# Mutating a minibinder against an excinuclease ABC C subunit domain protein

The target is an excinuclease ABC C subunit domain protein from Cyclobacterium.

Target sequence: MDREGSLVRLSRDQSESGSPRGGAKASTDSVGFFVMDQYYVYILYSELIDKFYVGQTGDIDKRLLFHNDSQRNNIWTKRGIPWVLKKAIPFNSRAEALKAEKFIKSQKSRKVILDIIQNGYNK

Starting minibinder: SEKEAKKLAKKIARERSALIKKDEKKKGKKFTAKAFAKASLKALDKVFKKYGVKMIGGSPKDQKQVVLAARALRKALKRDFPELLASLQ

Structure prediction before any mutation:
């Protein structure tokens, strides 16, 4: 298991998956909330078990539903329900998203995850 | 509000305790870490459903309530069952 628990409380509001909050406008443009062929690295946090989860998807809403579904979720994140989205990092290609996911996971660092949540992902 | 979230957390904790007591009576078994985790999840689902708090796709108010309730449950778990909390992490 390469995801380390981190104590970062989610305090932002969400109306739809990918809506910007947290005092800064999201990096997506005003048209681009639902840009076609968009890929994401996403970071979830569990207040219950104080752990982060890093994943890659083309559909954040679907993955958030899965991680929080006590009947369908059959992986370790089940024990951390409820999960809250802390960051979604858009990429134009799946290859770039997978590379970023692998890099973030390889750091095995709560500080790296917190920095990405606060300051975004450079690359 | 934070006041509402604390009320929800208290209701969830009470429901969890009731589920654990019912399970212990019915099965005649001592409390286990697995049973506690199941009861916590079931209580959370039951109370959020009863009070119309959506864990998924909910309003900003719902999301804040979910986060605060989860935090309160973690504090209670750390206080009452620190070994169980360690096994969950």
């Amino acid at each position: 298991m390469d995801r380390e628990g981190s104590l970062v409380r989610l305090s932002r509001d969400q109306s739809e998956s990918g809506s910007p909050r947290g005092g800064a406008k999201a990096s997506t443009d005003s048209v681009g909330f639902f840009v076609m062929d968009q890929y994401y690295v996403y970071i979830l946090y569990s207040e219950l078990i104080d752990k982060f989860y890093v994943g890659q998807t083309g559909d954040i809403d679907k993955r958030l539903l899965f991680h929080n579904d006590s009947q369908r979720n059959n992986i370790w994140t089940k024990r951390g329900i409820p999960w809250v989205l802390k960051k979604a990092i858009p990429f134009n290609s799946r290859a770039e998203a997978l590379k970023a996911e692998k890099f973030i996971k390889s750091q095995k660092s709560r500080k790296v995850i917190l920095d990405i949540i606060q300051n975004g992902y450079n690359k | 509000s934070e006041k509402e979230a604390k009320k929800l957390a208290k209701k969830i904790a009470r429901e969890r305790s009731a589920l654990i007591k019912k399970d212990e009576k019915k099965k005649g078994k001592k409390f286990t870490a697995k049973a506690f985790a199941k009861a916590s999840l079931k209580a959370l689902d039951k109370v959020f459903k009863k009070y119309g708090v959506k864990m998924i796709g909910g309003s900003p108010k719902d999301q804040k309530q979910v986060v605060l309730a989860a935090r309160a449950l973690r504090k209670a778990l750390k206080r009452d069952f620190p070994e169980l909390l360690a096994s969950l992490q």

Every structure and effect on binding described here is computed, and none is measured.

## Trial 1: L73R

The binder's Leu73, in helix 3, has no known partners because the starting design cannot be placed reliably on the target. Can I order L73R without worrying about losing binding?

No, predicted binding drops, and the starting design remains the running best. The variant is also unplaced, so contacts cannot explain the loss. Arginine may bring charge where a hydrophobic side chain fits better.

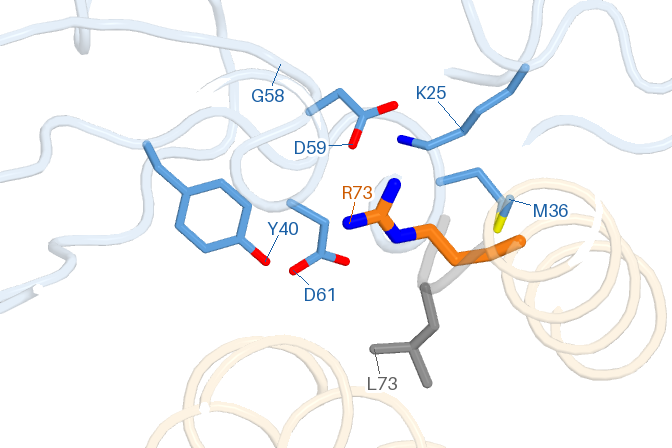
L73R near target Met36, Tyr40 and Asp59, with the old binder laid onto the new pose, the old side chain gray, the new one orange and target residues blue. The close-ups each come from a single predicted structure, whose polar contacts are dashed; the discussion ignores those that don't recur across predictions.

## Trial 2: Q63K

The binder's Gln63, also in helix 3, has no established contacts. Would you expect Q63K to help this binder engage the target?

No, it is predicted to hinder engagement. Lysine adds positive charge to an already lysine-rich binder, but with the docking still uncertain, the cause is unknown.

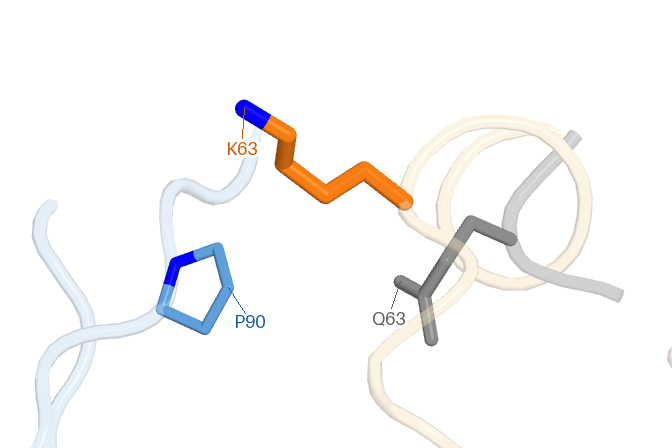
Q63K near target Pro90, with the old binder laid onto the new pose.

## Trial 3: R74Y

Nothing dependable can be said about what the binder's Arg74 touches from helix 3. Is this binder improved by R74Y?

It appears not; modelled binding worsens, and no clear arrangement emerges. Tyrosine lacks arginine's guanidinium group, which can form several hydrogen bonds at once and may matter here.

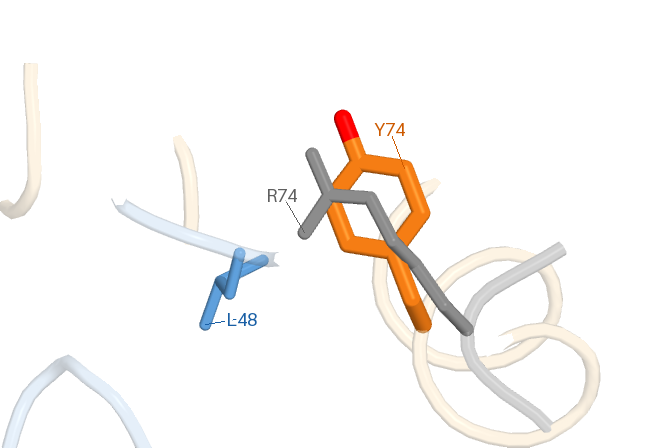
R74Y near target Leu48, with the old binder laid onto the new pose.

## Trial 4: I56D

The binder's Ile56 lies in the loop before helix 3, its partners undetermined. Would you rate I56D as positive, negative or null for affinity?

Negative, by prediction. The complex stays unresolved, though one possibility is that a small, charged aspartate cannot supply the packing of a branched hydrocarbon side chain.

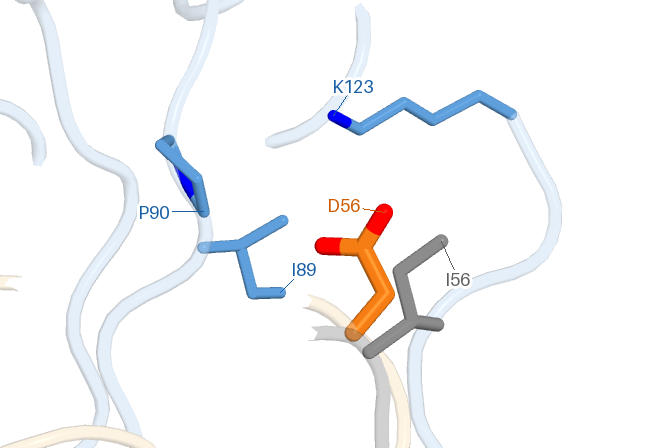
I56D near target Ile89, Pro90 and Lys123, with the old binder laid onto the new pose.

## Trial 5: R71D

The binder's Arg71, in helix 3, has no identifiable partner. Could you tell me whether the R71D variant loses or gains affinity relative to the running best?

It loses predicted affinity and finds no definite site. The mutation both reverses the charge and shortens the side chain, and either could be responsible.

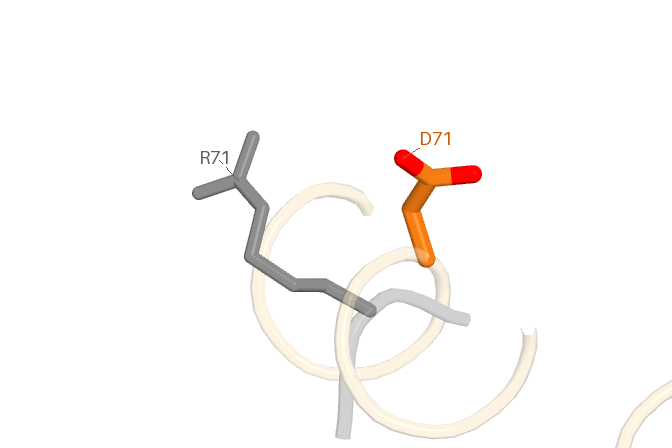
R71D, with the old binder laid onto the new pose and no target residue close enough to draw.

## Trial 6: R71E

Glutamate is a longer acidic replacement for the same unpartnered binder Arg71. Can I order R71E without risking binding?

No, computed binding falls, and the placement remains doubtful. Glutamate suits helices better than aspartate, so their shared loss suggests that charge matters more than helix stability here.

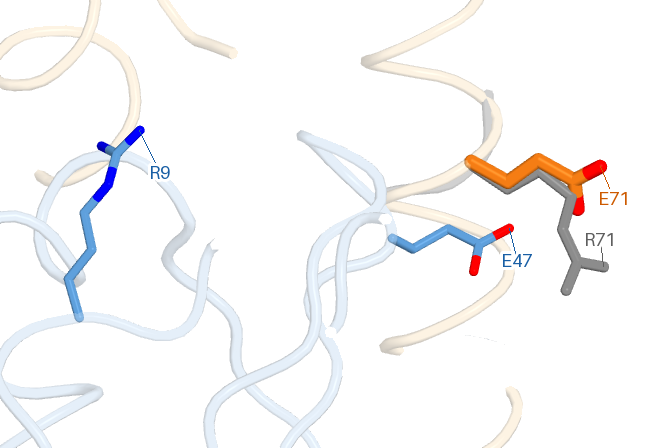
R71E near target Arg9 and Glu47.

## Trial 7: L88Q

The binder's Leu88 sits in helix 4, with no contacts that can be trusted. Would you expect L88Q to help engagement?

No, the prediction is for poorer engagement, again without a settled complex. Glutamine is similar in size but polar, hinting that this position benefits from being hydrophobic.

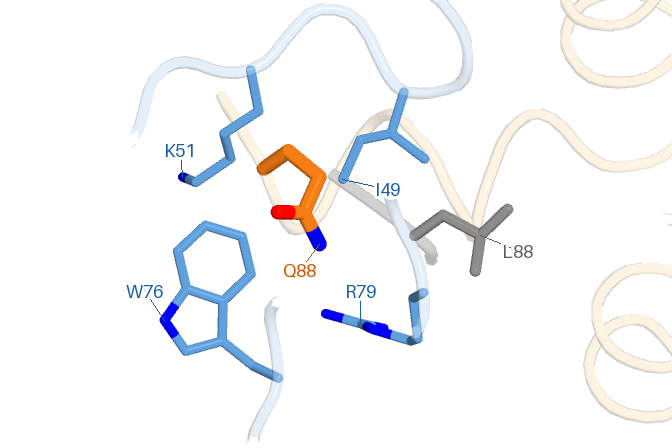
L88Q near target Ile49, Lys51, Trp76 and Arg79, with the old binder laid onto the new pose.

## Trial 8: A70Q

The binder's Ala70, in helix 3, has no assigned neighbors on the target. Does A70Q improve this binder?

It appears not; predicted binding weakens. Glutamine may need more room than this position offers, although the uncertain structure cannot confirm it.

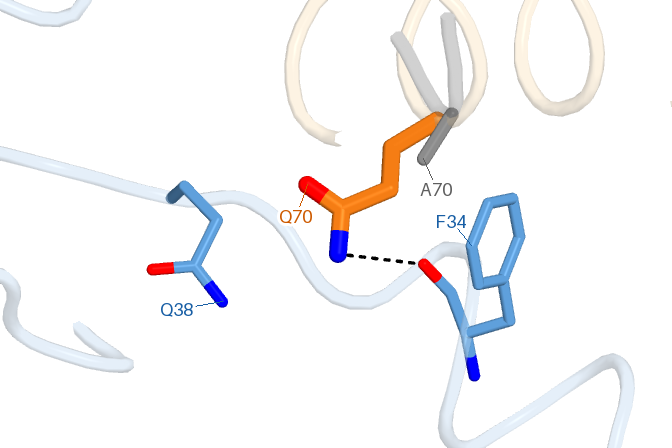
A70Q near target Phe34 and Gln38, with the old binder laid onto the new pose.

## Trial 9: S87Q

The binder's Ser87, in helix 4, makes no known contact. Is S87Q positive, negative or null for affinity?

Null, most likely: the prediction hardly moves, and the mutation is not kept. The binder remains unplaced, and an exposed position might accept either polar side chain.

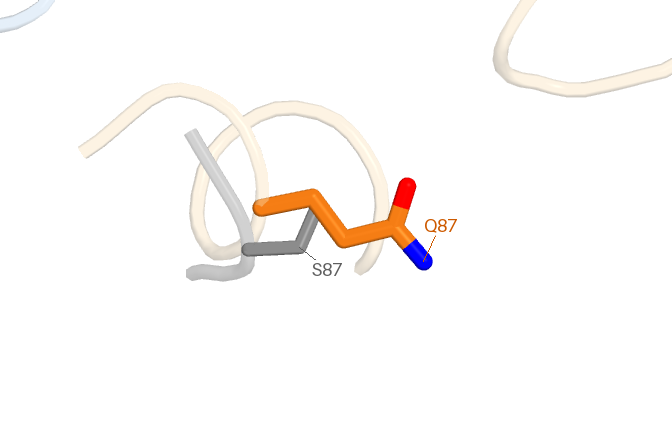
S87Q, with no target residue close enough to draw.

## Trial 10: Q63Y

Tyrosine would put an aromatic ring in place of the binder's Gln63, whose partners remain unknown. Does the Q63Y variant lose or gain affinity relative to the running best?

It loses computed affinity, with no credible contacts to show why. Lysine also loses here, so added charge cannot be the whole explanation at this position.

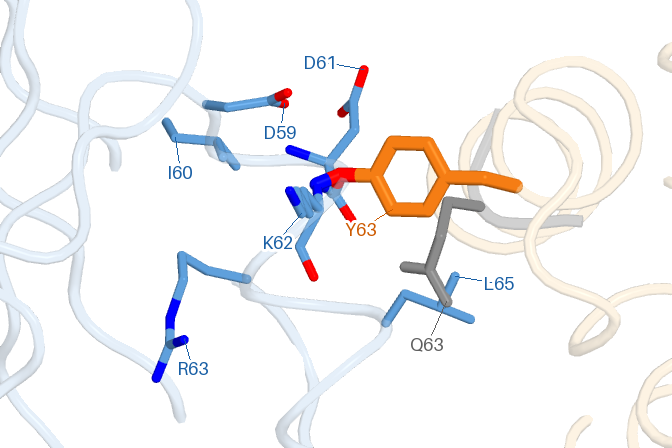
Q63Y near target Asp59, Asp61 and Arg63, with the old binder laid onto the new pose.

## Trial 11: P60K

The binder's Pro60 lies at the start of helix 3, without a defined target contact. Can I order P60K without worrying about losing binding?

Yes, predicted binding holds about steady, though the running best is unchanged. The docking is still ambiguous, but proline's rigid ring seems dispensable.

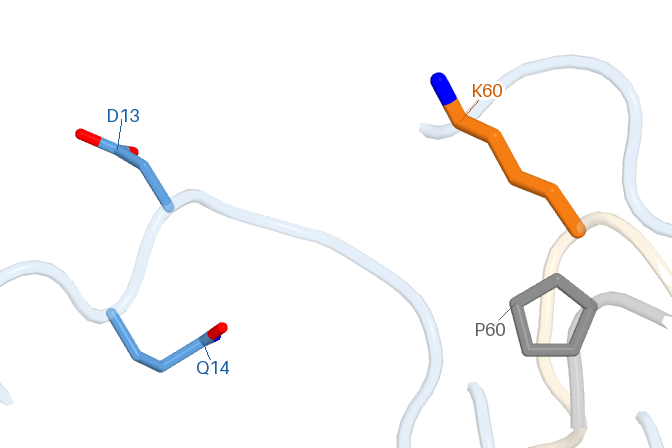
P60K near target Asp13 and Gln14.

## Trial 12: Q63R

Arginine offers a longer, charged side chain at the binder's Gln63, which still lacks a known partner. Would you expect Q63R to help engagement?

No, modelled engagement suffers, and no firm contacts appear. Lysine, tyrosine and arginine are all longer or bulkier than glutamine, so size may be their common problem.

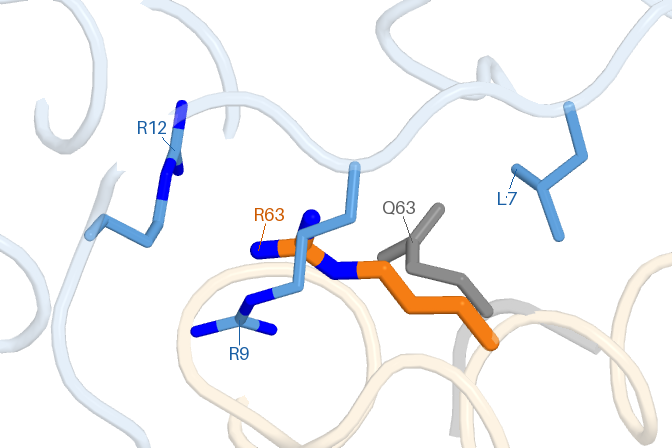
Q63R near target Leu7, Arg9 and Arg12, with the old binder laid onto the new pose.

## Trial 13: P60L

Leucine is a hydrophobic alternative to the binder's Pro60, whose surroundings on the target are undefined. Is this binder improved by P60L?

It appears not; computed binding worsens, with the site still uncertain. Because lysine is tolerated, the cost may come from exposing a greasy side chain rather than from losing proline.

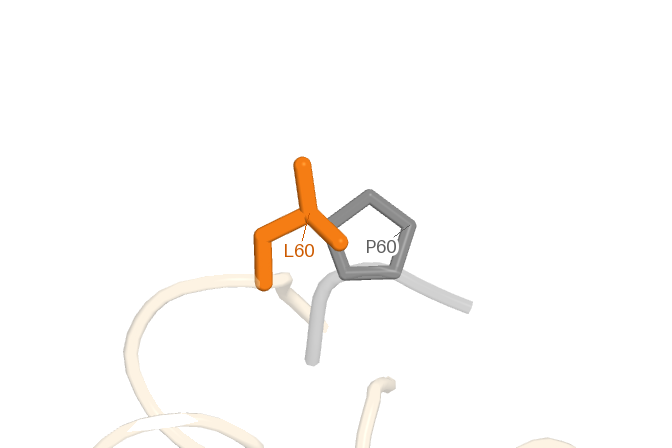
P60L, with the old binder laid onto the new pose and no target residue close enough to draw.

## Trial 14: R74K

The binder's Arg74 has no reliable contacts, and lysine would preserve its charge. Would you rate R74K as positive, negative or null for affinity?

Negative, according to the prediction, which again leaves the binder unplaced. With both tyrosine and lysine losing, arginine's particular reach and hydrogen-bonding geometry may count for more than charge alone.

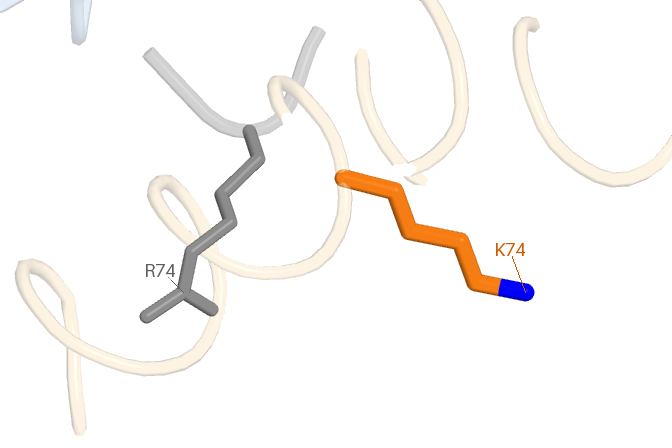
R74K, with the old binder laid onto the new pose and no target residue close enough to draw.

## Trial 15: L73W

Tryptophan would keep the binder's position 73 hydrophobic, where leucine has no established partner. Could you tell me whether L73W loses or gains affinity relative to the running best?

It loses predicted affinity, and its contacts are indeterminate. Arginine and tryptophan are both larger than leucine, so limited space could account for both results.

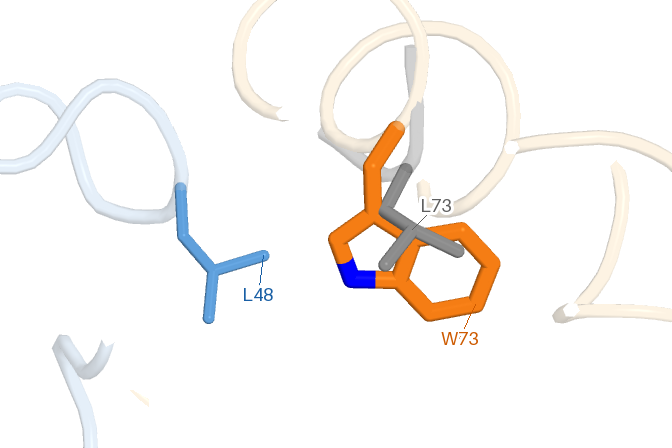
L73W near target Leu48.

## Trial 16: L85Y

The binder's Leu85, in helix 4, has no assignable target contacts. Can I order L85Y without worrying about losing binding?

Yes, predicted binding improves greatly, and this variant becomes the running best. The binder now takes up a definite position, with Tyr85 lightly brushing the target's Ile49 and Asp50.

Tyrosine's ring and hydroxyl plausibly suit a loop that sets a hydrophobic residue beside an acidic one. Such faint contact does not explain so large a gain, however, and the ring may also help arrange the binder's own helices.

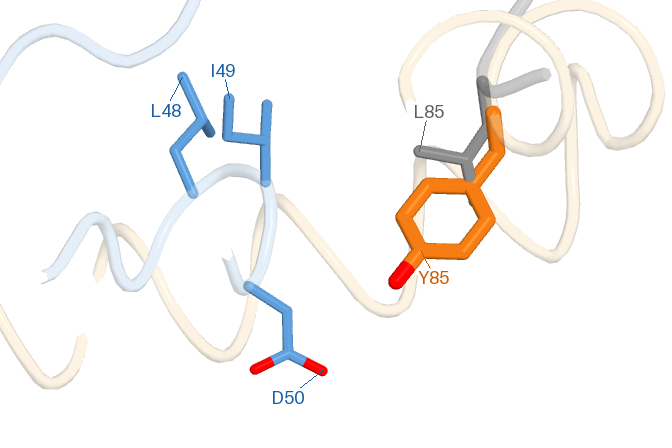
L85Y near target Leu48, Ile49 and Asp50.

## Trial 17: L88D

In the running best, which carries L85Y, the binder's Leu88 grazes the target's Ile49, Lys51 and Arg79. Would you expect L88D to help engagement?

No, it is predicted to hinder engagement severely, and Leu88 stays. The variant no longer docks convincingly. Aspartate might seem a match for the target's lysine and arginine, but glutamine also loses at this position, suggesting that nonpolar contact with Ile49 and the long stems of those basic side chains matters more.

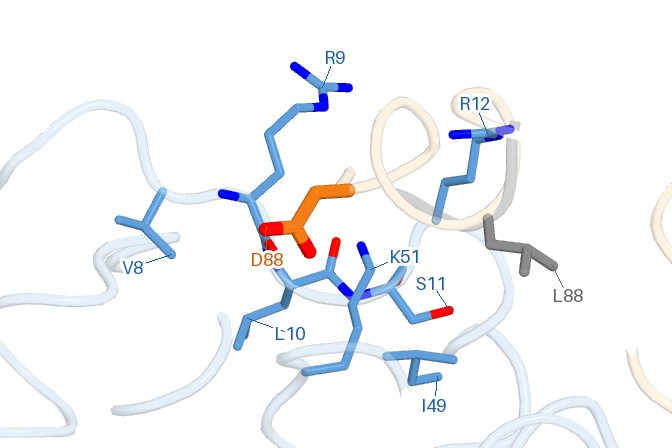
L88D near target Ile49, Lys51 and Arg9, with the variant laid onto the earlier design's pose.

## Trial 18: Y85I

The binder's Tyr85 just reaches the target's Ile49 and Asp50. Is this binder improved by Y85I?

It appears not; modelled binding worsens sharply and the defined placement disappears, so Tyr85 stays. Neither leucine nor isoleucine supports that placement, which suggests that hydrophobicity alone is insufficient. Tyrosine's ring, length or hydroxyl could each be the missing feature.

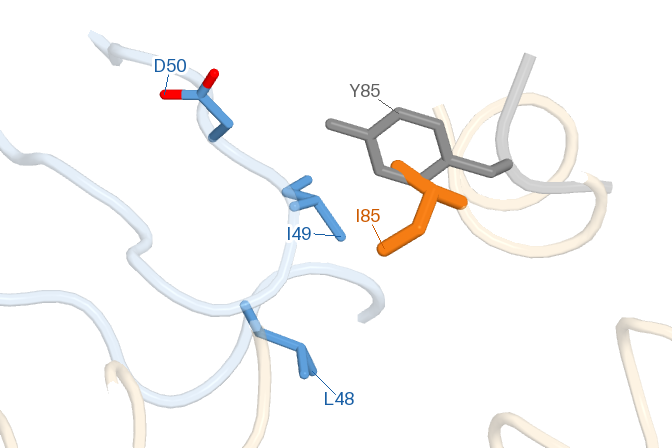
Y85I near target Leu48, Ile49 and Asp50.

## Trial 19: L41H

The binder's Leu41, in helix 2, rests against the target's Ser70, Lys78 and Ile81. Is L41H positive, negative or null for affinity?

Strongly positive, by prediction, and it joins L85Y in the running best. His41 gives up the contacts with Lys78 and Ile81 but stays against Ser70 and hydrogen-bonds to it. Elsewhere, the binder's Phe36 gains packing with target Leu48 and its Ala37 with target Lys78, while its Leu88 presses more firmly on target Ile49.

Histidine can satisfy a polar partner that leucine can only touch. The gain probably reflects both that bond and a closer seating of the whole binder.

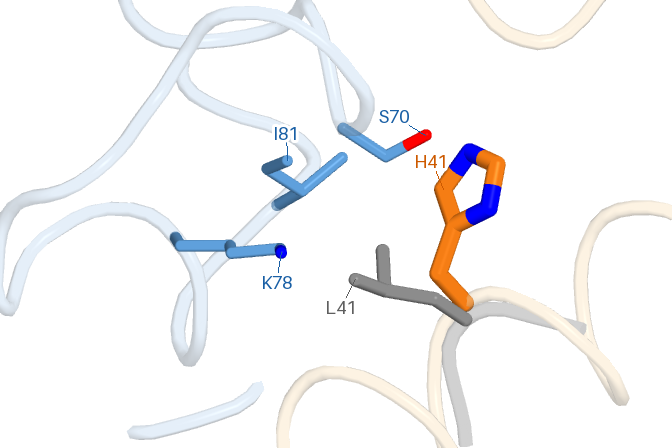
L41H near target Ser70, Lys78 and Ile81.

## The resulting design and what the target favors

The best design overall carries L41H and L85Y. Its predicted binding is far better than the start's, and its interface is modelled with confidence.

Final sequence: SEKEAKKLAKKIARERSALIKKDEKKKGKKFTAKAFAKASHKALDKVFKKYGVKMIGGSPKDQKQVVLAARALRKALKRDFPELYASLQ

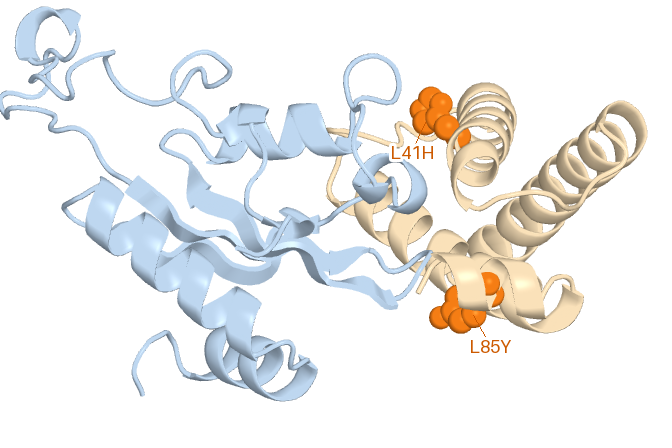
The whole final complex, with the target pale blue, the binder pale orange and the side chains that differ from the start as orange spheres.

The predictions favor a binder that covers the target's loop from Glu47 to Ile49 with both charged and nonpolar groups. The binder's Arg71 and Arg74 form salt bridges with target Glu47. Arg74 also hydrogen-bonds to that residue's backbone and lies along target Leu48, Ile49 and Asp50. This fits the losses with acids at position 71 and with tyrosine or lysine at 74, although those trials precede any reliable docking.

Around these arginines, the predictions favor snug hydrophobic side chains. The binder's Phe36, Ala70 and Leu73 meet target Leu48, its Val67 and Ala70 lie against target Glu47, and its Leu88 covers target Ile49 and Arg79. At the chain's end, binder Gln89 hydrogen-bonds to the target's Ile49 backbone and Lys51.

A neighboring patch favors a hydrogen-bonding side chain at binder position 41, where histidine meets target Ser70. The binder's Ala37 adds packing against target Lys78 and Arg79, its Ile56 against target Asn68, and its Met55 and Val66 against target Pro82. Tyrosine is favored over leucine or isoleucine at binder position 85, even though it is not among the final design's main contacts.

Beyond keeping both arginines, the predictions advise against larger side chains at binder positions 63, 70 and 73, leucine at 60, aspartate at 56, and polar or acidic replacements at 88, even with positive target residues close by.